This site asks a nanobody to solve two problems at once. The middle of the target surface is greasy and wants close, nonpolar cover, while the rim is crowded with charged and polar side chains that penalize a careless match. The target is a bacterial hydrolase, and the sequence shown may be one domain of it. Every pose and every ranking here comes from structure prediction; nothing has been measured.

Target sequence: MNFNDKLILAIDFDGTIVDDAYPKIGRPKLFAFETLKRLQQDGHRLILWTYRSDVRLQEAVDFCQDNGLNFYAVNRSFPEEEFDSSKSRKIHADLFIDDRNIGGFIGWGEVYQILSNPNYNPLKLEKKKGFFYFFRR

Starting nanobody sequence: EVQLVESGGGLVQPGGSLRLSCAASGYPFERYDFGWYRQAPGKGREFVAAILSEGFILYADSVKGRFTISRDNSKNTVYLQMNSLRAEDTAVYYCAATRYSPDSYDYWGQGTQVTVSS

A model of the two together, with the target as the first chain:
């Protein structure tokens, strides 16, 4: 695989990998782990980018590990990164996958097709009013 | 909303075959990603296969080469052809769907039992 096709993906946990039930861990969303593991196999790097901290963060990391998913880094741009007040709070990633996007979470099948299907046309949603229908409710 | 009804399960000998069907009704079939999960007694639900709306297909490593997922848009039906069945394939098989759009929801069928036994 060409290295130029590899991305750093920042992945939220609650509402994205699992249904949001914070502080508890909700049910895994359909195709979440399957998509993420496949993207990792394709050479993408995954960062867990979550509001969870301390014990709640470790619980999320352990849950993902139990489902066969290990992140390149957790709440940081790379594993060795140390934060201080002189550094940006925003991590360095190519894309952010999160349920708090305008329009909500698009679903793991959609994520995989956008990243992995060269013939996929994401603008198809606008033509079918899928995206704008959401806002008219 | 979509409703999913599985059929085609049953008792089969090791090495045998079964074809599962998942009939979908409701919102336009072609806008959904479909998949199969399975759950053996005392275990969690395990991914088996997915067929995405644009035709991309994913398989769990444990079934790759033995199972084939397909969809027939004219019949609003998703299929799972299971060949070379093994005892470890014994489980309740669930059809699942999610629609590609900002307002995604996960839908599940009631499940169909597959038992692989001598």
């Amino acid at each position: 695989m060409n290295f130029n096709d590899k991305l750093i993906l920042a992945i939220d946990f609650d509402g994205t990998i699992v249904d949001d039930a914070y502080p508890k861990i909700g049910r895994p969303k359909l195709f979440a782990f399957e998509t993420l593991k496949r993207l990792q196999q394709d050479g993408h790097r995954l960062i867990l980018w979550t509001y969870r901290s301390d014990v709640r963060l470790q619980e999320a990391v352990d849950f993902c590990q139990d489902n066969g998913l290990n992140f390149y880094a957790v709440n940081r741009s790379f594993p060795e990164e140390e934060f201080d007040s002189s550094k940006s709070r925003k991590i360095h990633a190519d894309l952010f996958i999160d349920d708090r996007n305008i329009g909500g979470f698009i679903g793991w099948g959609e994520v995989y097709q956008i990243l992995s299907n060269p013939n996929y046309n994401p603008l198809k949603l606008e033509k079918k009013k899928g995206f704008f229908y959401f806002f008219r409710r | 909303e979509v409703q999913l009804v599985e059929s085609g399960g049953g008792l089969v000998q090791p090495g045998g075959s079964l074809r599962l069907s998942c009939a979908a009704s409701g919102y336009p079939f072609e806008r959904y990603d479909f998949g199969w999960y399975r759950q053996a007694p005392g275990k969690g639900r395990e991914f088996v296969a997915a067929i995405l709306s644009e035709g991309f297909i994913l398989y769990a490593d444990s079934v790759k080469g033995r199972f084939t997922i397909s969809r027939d848009n004219s019949k609003n039906t998703v299929y799972l052809q299971m060949n070379s069945l093994r005892a470890e394939d014994t489980a309740v098989y669930y059809c699942a769907a999610t629609r590609y759009s900002p307002d995604s929801y996960d839908y599940w069928g009631q499940g169909t039992q597959v038992t692989v036994s001598s």

Numbering runs sequentially along each chain, so nanobody positions do not follow an antibody scheme. On the target, L30 and F31 form the greasy center. One helix offers E34, T35 and R38; another offers G109, E110, Y112 and Q113. The loop at F105 and I106 lies alongside, and K124, R136 and R137 add positive charge at the edge. In the starting pose, the binder's framework residues Y37, F47 and W108 cover the center, CDR2 lies over the helices, and CDR3 reaches the F105 loop and the charged edge.

## Round 1: E54A, F56G, L58I

All three substitutions fall in CDR2. In the starting design, E54 rests on the target's Q113 and Y120 and forms a salt bridge with K124. F56 lies against Y112 and N117, and L58 against R38 and Y112.

The triple variant is inferior by the score, so the starting design remains the running best. A54 still meets Q113 and Y120 but has no charge for K124, G56 only grazes Q113, and I58 keeps both of its neighbors. The pose also shifts, costing Y37 its hydrogen bond to E34 and Y100 its contact with E110. Losing a charge and an aromatic ring together probably hurts, though the shares cannot be separated.

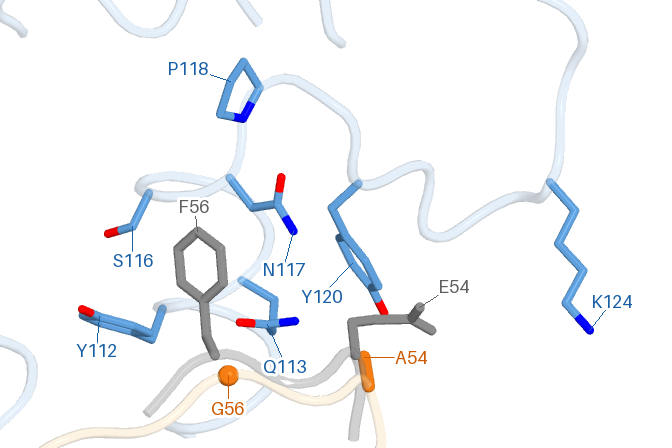
Close-up of E54A and F56G near target residues Y112, Q113, N117, Y120 and K124, with the old side chain in gray, the new one in orange and the target in blue. The close-ups each come from a single predicted structure, whose polar contacts are dashed; a bond that most other predictions lack is treated as absent in the text.

## Round 2: A96R

A96 sits at the start of CDR3, its small side chain against the target's L30. The substitution puts a long, positively charged side chain there.

This single change is predicted to impair binding severely, and it is not kept. The model no longer settles on a pose, so there are no new contacts to read. Arginine's bulk and charge are likely a poor fit beside a greasy leucine.

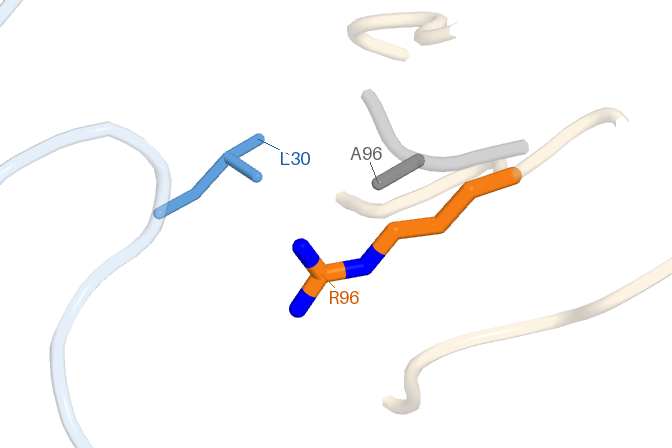
Close-up of A96R beside target residue L30.

## Round 3: L52F, S101F, D103P

L52, in CDR2, touches the target's G109 and Q113. In CDR3, S101 makes only slight contact with F105, I106 and L125, while D103 lies against R137 and pairs with it in a salt bridge.

The combination is superior by the score, and all three substitutions carry forward into a new running best. F52 now covers F31, G109, Y112 and Q113. F101 has no lasting contact of its own, P103 just grazes F105, and neighboring P102 gains contact with I106. The larger aromatic surface at 52 may outweigh the lost salt bridge, but the three changes are not tested apart.

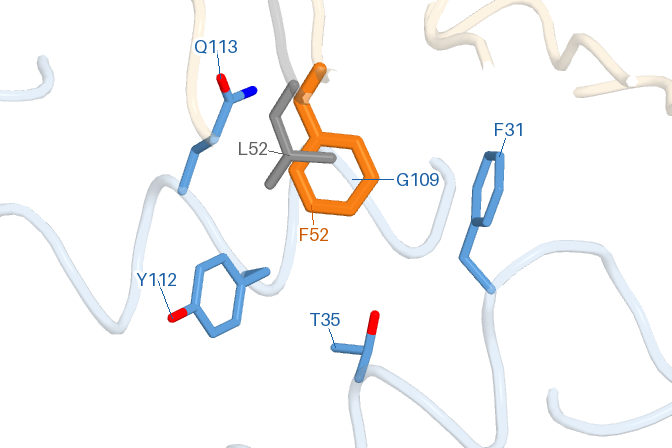
Close-up of L52F among target residues F31, T35, G109, Y112 and Q113.

## Round 4: G35L, F52I, L58V

G35, in CDR1, lightly touches the target's F31. F52 spans F31, G109, Y112 and Q113, and L58 rests on E34, R38 and Y112. The substitutions enlarge the first side chain and trim the other two.

The variant is far inferior by the score, and the running best stands. Its pose is not reliable enough to give contacts. Added bulk at 35 and lost aromatic surface at 52 are both plausible causes, and this round cannot choose between them.

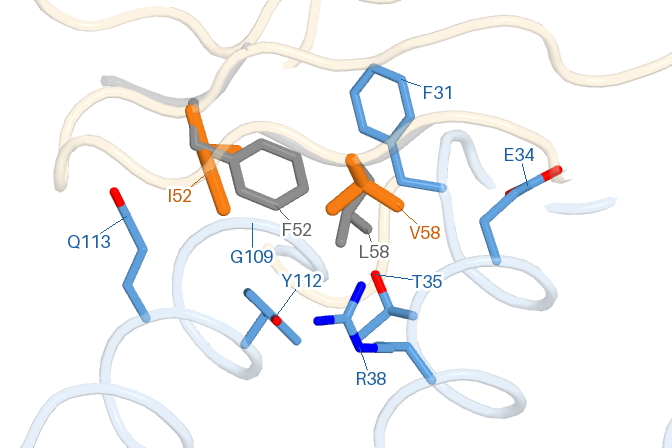
Close-up of F52I and L58V laid onto the earlier design's pose, near target residues F31, E34, R38, Y112 and Q113.

## Round 5: D33N, F52L, S104N

D33, in CDR1, grazes the target's F31, G109 and E110. F52 makes its broad contact across F31, G109, Y112 and Q113, while S104, in CDR3, lies loosely near F105 and G107.

Binding is predicted to suffer badly, and nothing is carried forward. With no dependable pose, the contacts explain little. The substitutions remove a charge at 33 and an aromatic ring at 52, and either loss might matter.

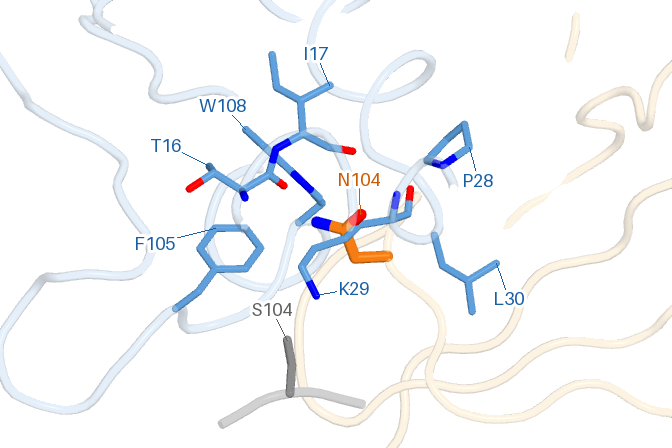
Close-up of S104N laid onto the earlier design's pose, near target residues P28, K29, L30 and F105.

## Round 6: E30K, F52T, S104P

E30, in CDR1, has no lasting contact with the target. F52 still covers F31, G109, Y112 and Q113, and S104 lightly meets F105 and G107. Here E30 reverses its charge, F52 becomes small and polar, and S104 becomes proline.

By the score this triple is far inferior, leaving the running best in place. Again the model offers no trustworthy pose. Threonine cannot supply the nonpolar surface of phenylalanine, a likely handicap over F31, but the other two changes may contribute.

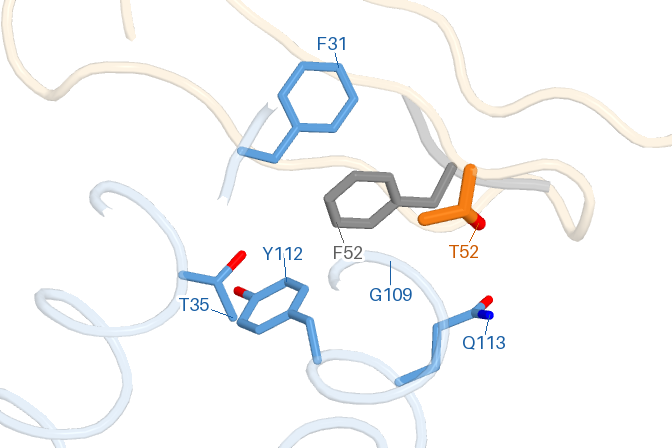
Close-up of F52T among target residues F31, T35, G109, Y112 and Q113.

## Round 7: E54Y, L58I, D106V

In the running best, the backbone of E54 hydrogen-bonds to the target's Q113, while its side chain meets Q113 and Y120 and forms a salt bridge with R136. L58 touches E34, R38 and Y112. D106, in CDR3, hydrogen-bonds to the backbone of L30 and lies against that residue, though it also sits near the like-charged D19.

The result is far inferior by the score, and the design is set aside. Y54 keeps Q113 and Y120 but loses the hydrogen bond and the salt bridge. I58 retains only E34, V106 keeps only its nonpolar contact with L30, and F52 lets go of Q113. Lost polar pairings probably outweigh relief of the D19 repulsion, without showing which substitution matters most.

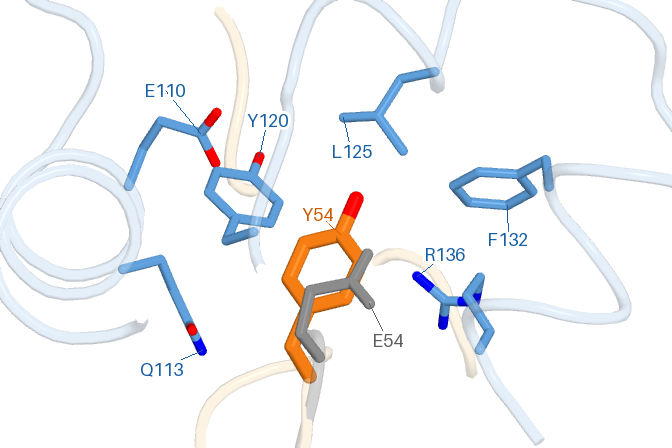
Close-up of E54Y near target residues E110, Q113, Y120 and R136.

## Round 8: G35L, E54F, P102L

G35 touches the target's F31 only lightly. E54 has its backbone bond to Q113, its contacts with Q113 and Y120, and its salt bridge with R136. P102, in CDR3, lies against G103, G104 and I106.

Together, these substitutions are predicted to impair binding severely, so the running best does not change. No stable pose emerges to explain the drop. Crowding by leucine at 35 and loss of negative charge at 54 are both possible reasons.

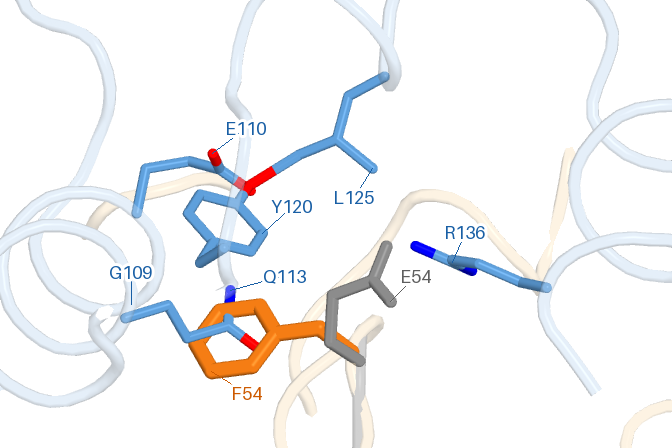
Close-up of E54F laid onto the earlier design's pose, near target residues E110, Q113, Y120 and R136.

## Round 9: E54P

This round changes position 54 alone. E54 again brings the backbone bond to the target's Q113, contact with Q113 and Y120, and the salt bridge with R136.

The score is essentially level, and E54 is retained. P54 only skims Q113 and Y120, and the salt bridge is gone. The backbone of S53 now bonds to Q113, and F52 gains T35 while losing Q113; Y100 loses E110. The replacement bond may offset part of the loss, and the salt bridge seems to add little by itself.

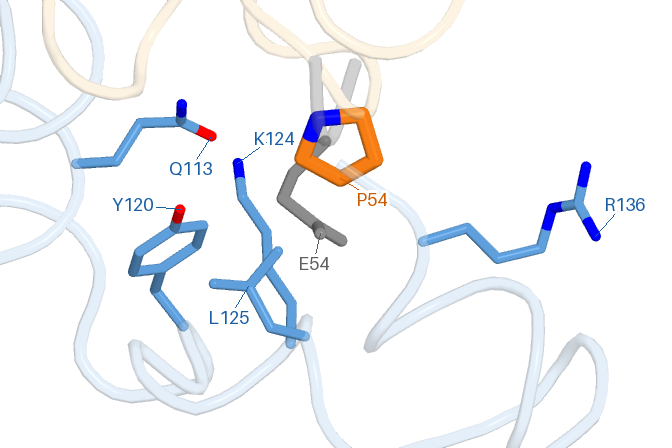
Close-up of E54P near target residues Q113, Y120, K124 and R136.

## Round 10: L58I

L58 lies against the target's E34, R38 and Y112. Isoleucine is equally nonpolar, but its branch sits closer to the backbone.

Tested alone, the substitution leaves the score about where it was, and L58 stays. I58 keeps E34 and R38 but loses Y112, while F52 gains T35. Similar size and greasiness likely explain the small effect.

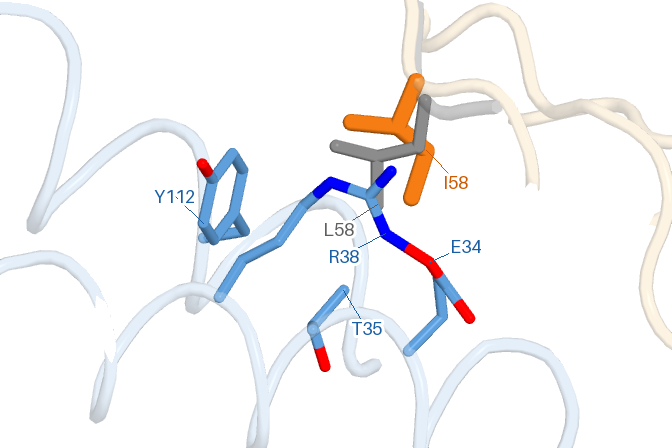
Close-up of L58I near target residues E34, T35, R38 and Y112.

## Round 11: S104N

S104 lies loosely against the target's F105 and G107. The substitution lengthens this CDR3 side chain and replaces its hydroxyl with an amide.

The single change is superior by the score and becomes part of the running best. N104 hydrogen-bonds to the backbone of F105, an interaction S104 made in the starting pose. D33 also settles against F31, although P102 loses I106 and R45 comes near the like-charged R27. The longer polar side chain probably helps by securing that bond. The same substitution was present in round 5, so that round's drop more likely comes from D33N, F52L or their combination.

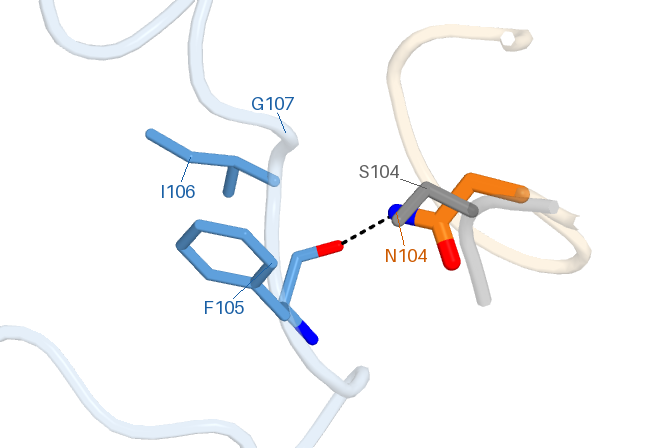
Close-up of S104N near target residues F105, I106 and G107.

## Round 12: S53T, F56N, L58I

S53 brushes the target's Q113, F56 lies against Y112, Q113 and N117, and L58 touches E34, R38 and Y112. All three positions are in CDR2.

The score barely moves, and the running best keeps its original residues. T53 hydrogen-bonds to Q113. N56 retains all three neighbors and adds a hydrogen bond to N117, while I58 loses R38. The new polar bonds suit polar partners, but they may be offset by the loss of aromatic surface.

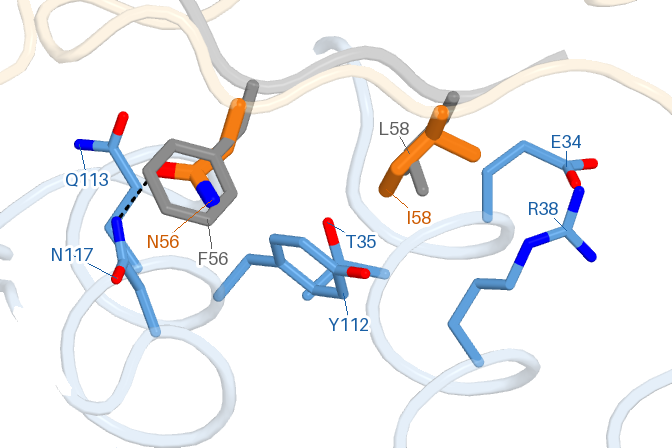
Close-up of F56N and L58I near target residues E34, R38, Y112, Q113 and N117.

## Round 13: F52L, E54Y, N104F

F52 covers the target's F31, G109, Y112 and Q113. E54 bonds through its backbone to Q113 and touches Q113 and Y120, while N104 hydrogen-bonds to the backbone of F105.

This variant is far inferior by the score and is discarded. The pose is too uncertain to yield contacts. Phenylalanine at 104 cannot make the side-chain hydrogen bond that asparagine makes, one likely cost among three simultaneous changes.

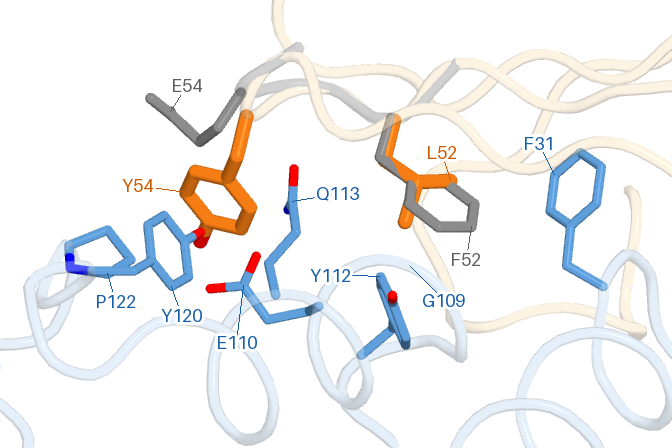
Close-up of F52L and E54Y laid onto the earlier design's pose, near target residues F31, Y112, Q113 and Y120.

## Round 14: D33I, A50I, F101T

D33 and A50, in CDR1 and CDR2, both rest against the target's F31. F101, in CDR3, lies on I106 and shares a backbone-to-backbone hydrogen bond with it.

The three substitutions together are predicted to impair binding severely; the running best is unchanged. Without a settled pose, the cause stays open. Extra bulk at 50 and lost aromatic surface at 101 are reasonable suspects.

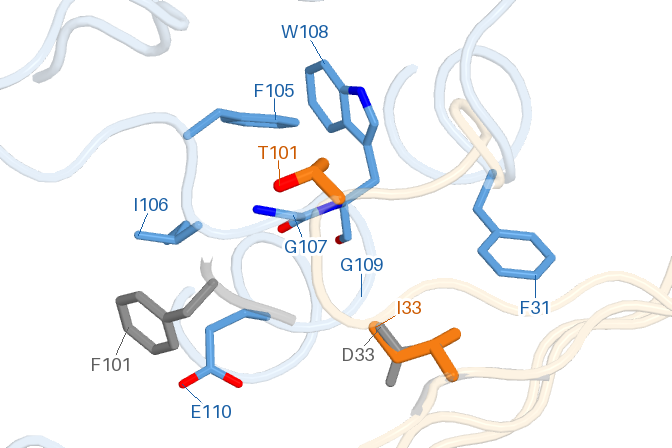
Close-up of D33I and F101T laid onto the earlier design's pose, near target residues F31, F105, I106 and E110.

## Round 15: G55Y, A96I, F101Y

G55 brushes the target's Q113, A96 lies against L30, and F101 covers I106 while bonding to it backbone to backbone. Each substitution adds size, and two add a hydroxyl.

The outcome is inferior by the score, so none is kept. Y101 preserves its contacts with I106 and adds hydrogen bonds to E110 and the backbone of P122; I96 reaches F31 as well as L30. Yet Y55 finds no lasting partner, D33 leaves F31, Y37 loses its bond to E34, and E54 loses its backbone bond to Q113. The added bulk may disturb the older contacts, making the new bonds a poor trade.

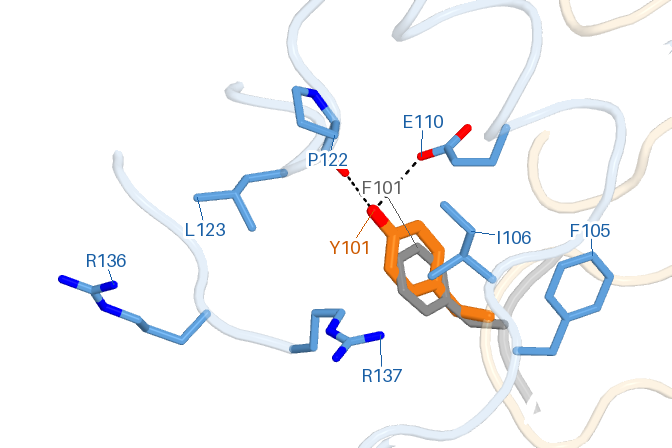
Close-up of F101Y near target residues F105, I106, E110 and P122.

## Round 16: S53T, F56N, Y100R

S53 grazes the target's Q113, F56 lies on Y112, Q113 and N117, and Y100, in CDR3, rests against E110.

This set is superior by the score, and all three substitutions enter the running best. T53 hydrogen-bonds to Q113, and N56 keeps its neighbors while bonding to N117. R100 stays against E110, adds a salt bridge with it and hydrogen-bonds to Y120. Opposite charges make R100 a natural partner for E110. Because round 12 gained nothing with the same T53 and N56, R100 is the likeliest source of improvement, though it is not tested alone.

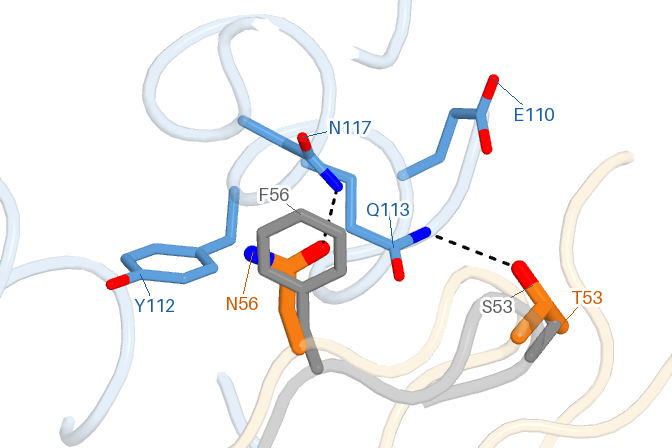
Close-up of S53T and F56N near target residues E110, Y112, Q113 and N117.

## Round 17: D33S, F52Y, Y107D

D33 lies against the target's F31, F52 covers F31, G109, Y112 and Q113, and Y107, in CDR3, lightly touches L30. The substitutions remove one charge, add a hydroxyl to a ring, and replace another ring with an acid.

The variant is far inferior by the score, and the running best stands. No dependable pose accompanies it. A new negative charge near greasy L30 is one plausible problem, but the other changes cannot be cleared.

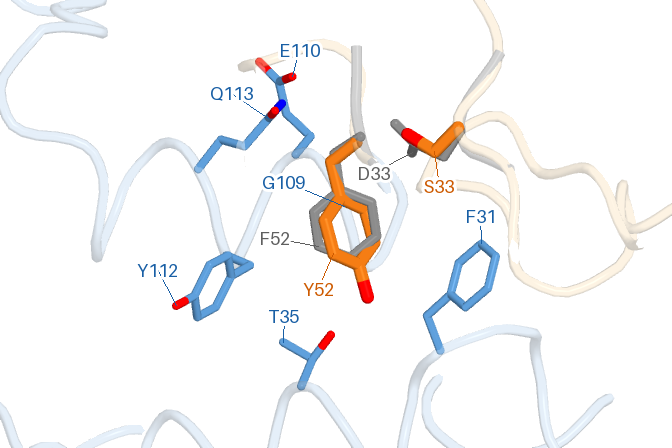
Close-up of D33S and F52Y laid onto the earlier design's pose, near target residues F31, G109, E110, Y112 and Q113.

## The final design

The best design is the one reached in round 16. It carries L52F, S53T, F56N, Y100R, S101F, D103P and S104N, and it is far superior to the starting design by the score, with a confidently modelled interface.

Final nanobody sequence: EVQLVESGGGLVQPGGSLRLSCAASGYPFERYDFGWYRQAPGKGREFVAAIFTEGNILYADSVKGRFTISRDNSKNTVYLQMNSLRAEDTAVYYCAATRRFPPNYDYWGQGTQVTVSS

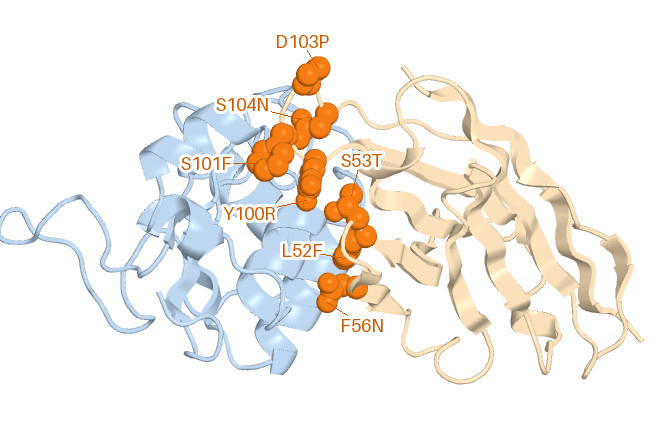
The whole final complex, with the target in pale blue, the binder in pale orange and the side chains that differ from the start as orange spheres.

## What this target wants from a binder

The predictions favor a nonpolar center with selective polar contacts around it. Over L30 and F31, framework residues Y37, F47 and W108 provide aromatic cover throughout, though none is varied here. Position 96 wants a small side chain: arginine alone is sharply unfavorable, and isoleucine appears in a losing combination. Alanine at 50 and glycine at 35 also look worth keeping, with less certainty, because their larger replacements are tested only alongside other changes.

At position 52, phenylalanine is the best-supported choice. It arrives in an improved combination, and every set replacing it with isoleucine, leucine, threonine or tyrosine does far worse, though never in isolation. Position 58 is more forgiving, accepting leucine or isoleucine with little difference.

Around the rim, the favored side chains match particular partners. Asparagine at 104, the clearest single gain, bonds to the backbone of F105. Arginine at 100 suits E110, while threonine at 53 and asparagine at 56 suit Q113 and N117 without clearly improving the score themselves. Aspartate at 106 bonds to the backbone of L30, and its one replacement, valine, falls in a losing set. Aspartate at 33 is likewise best left alone, since all three sets that change it fail.

More contacts do not guarantee a better prediction. Tyrosine at 101 gains hydrogen bonds in a set that still loses ground, and the salt bridge from E54 can vanish, as in E54P, at almost no cost. The predictions favor keeping the greasy center closely covered, adding polar groups where a partner waits, and avoiding bulk or charge against L30.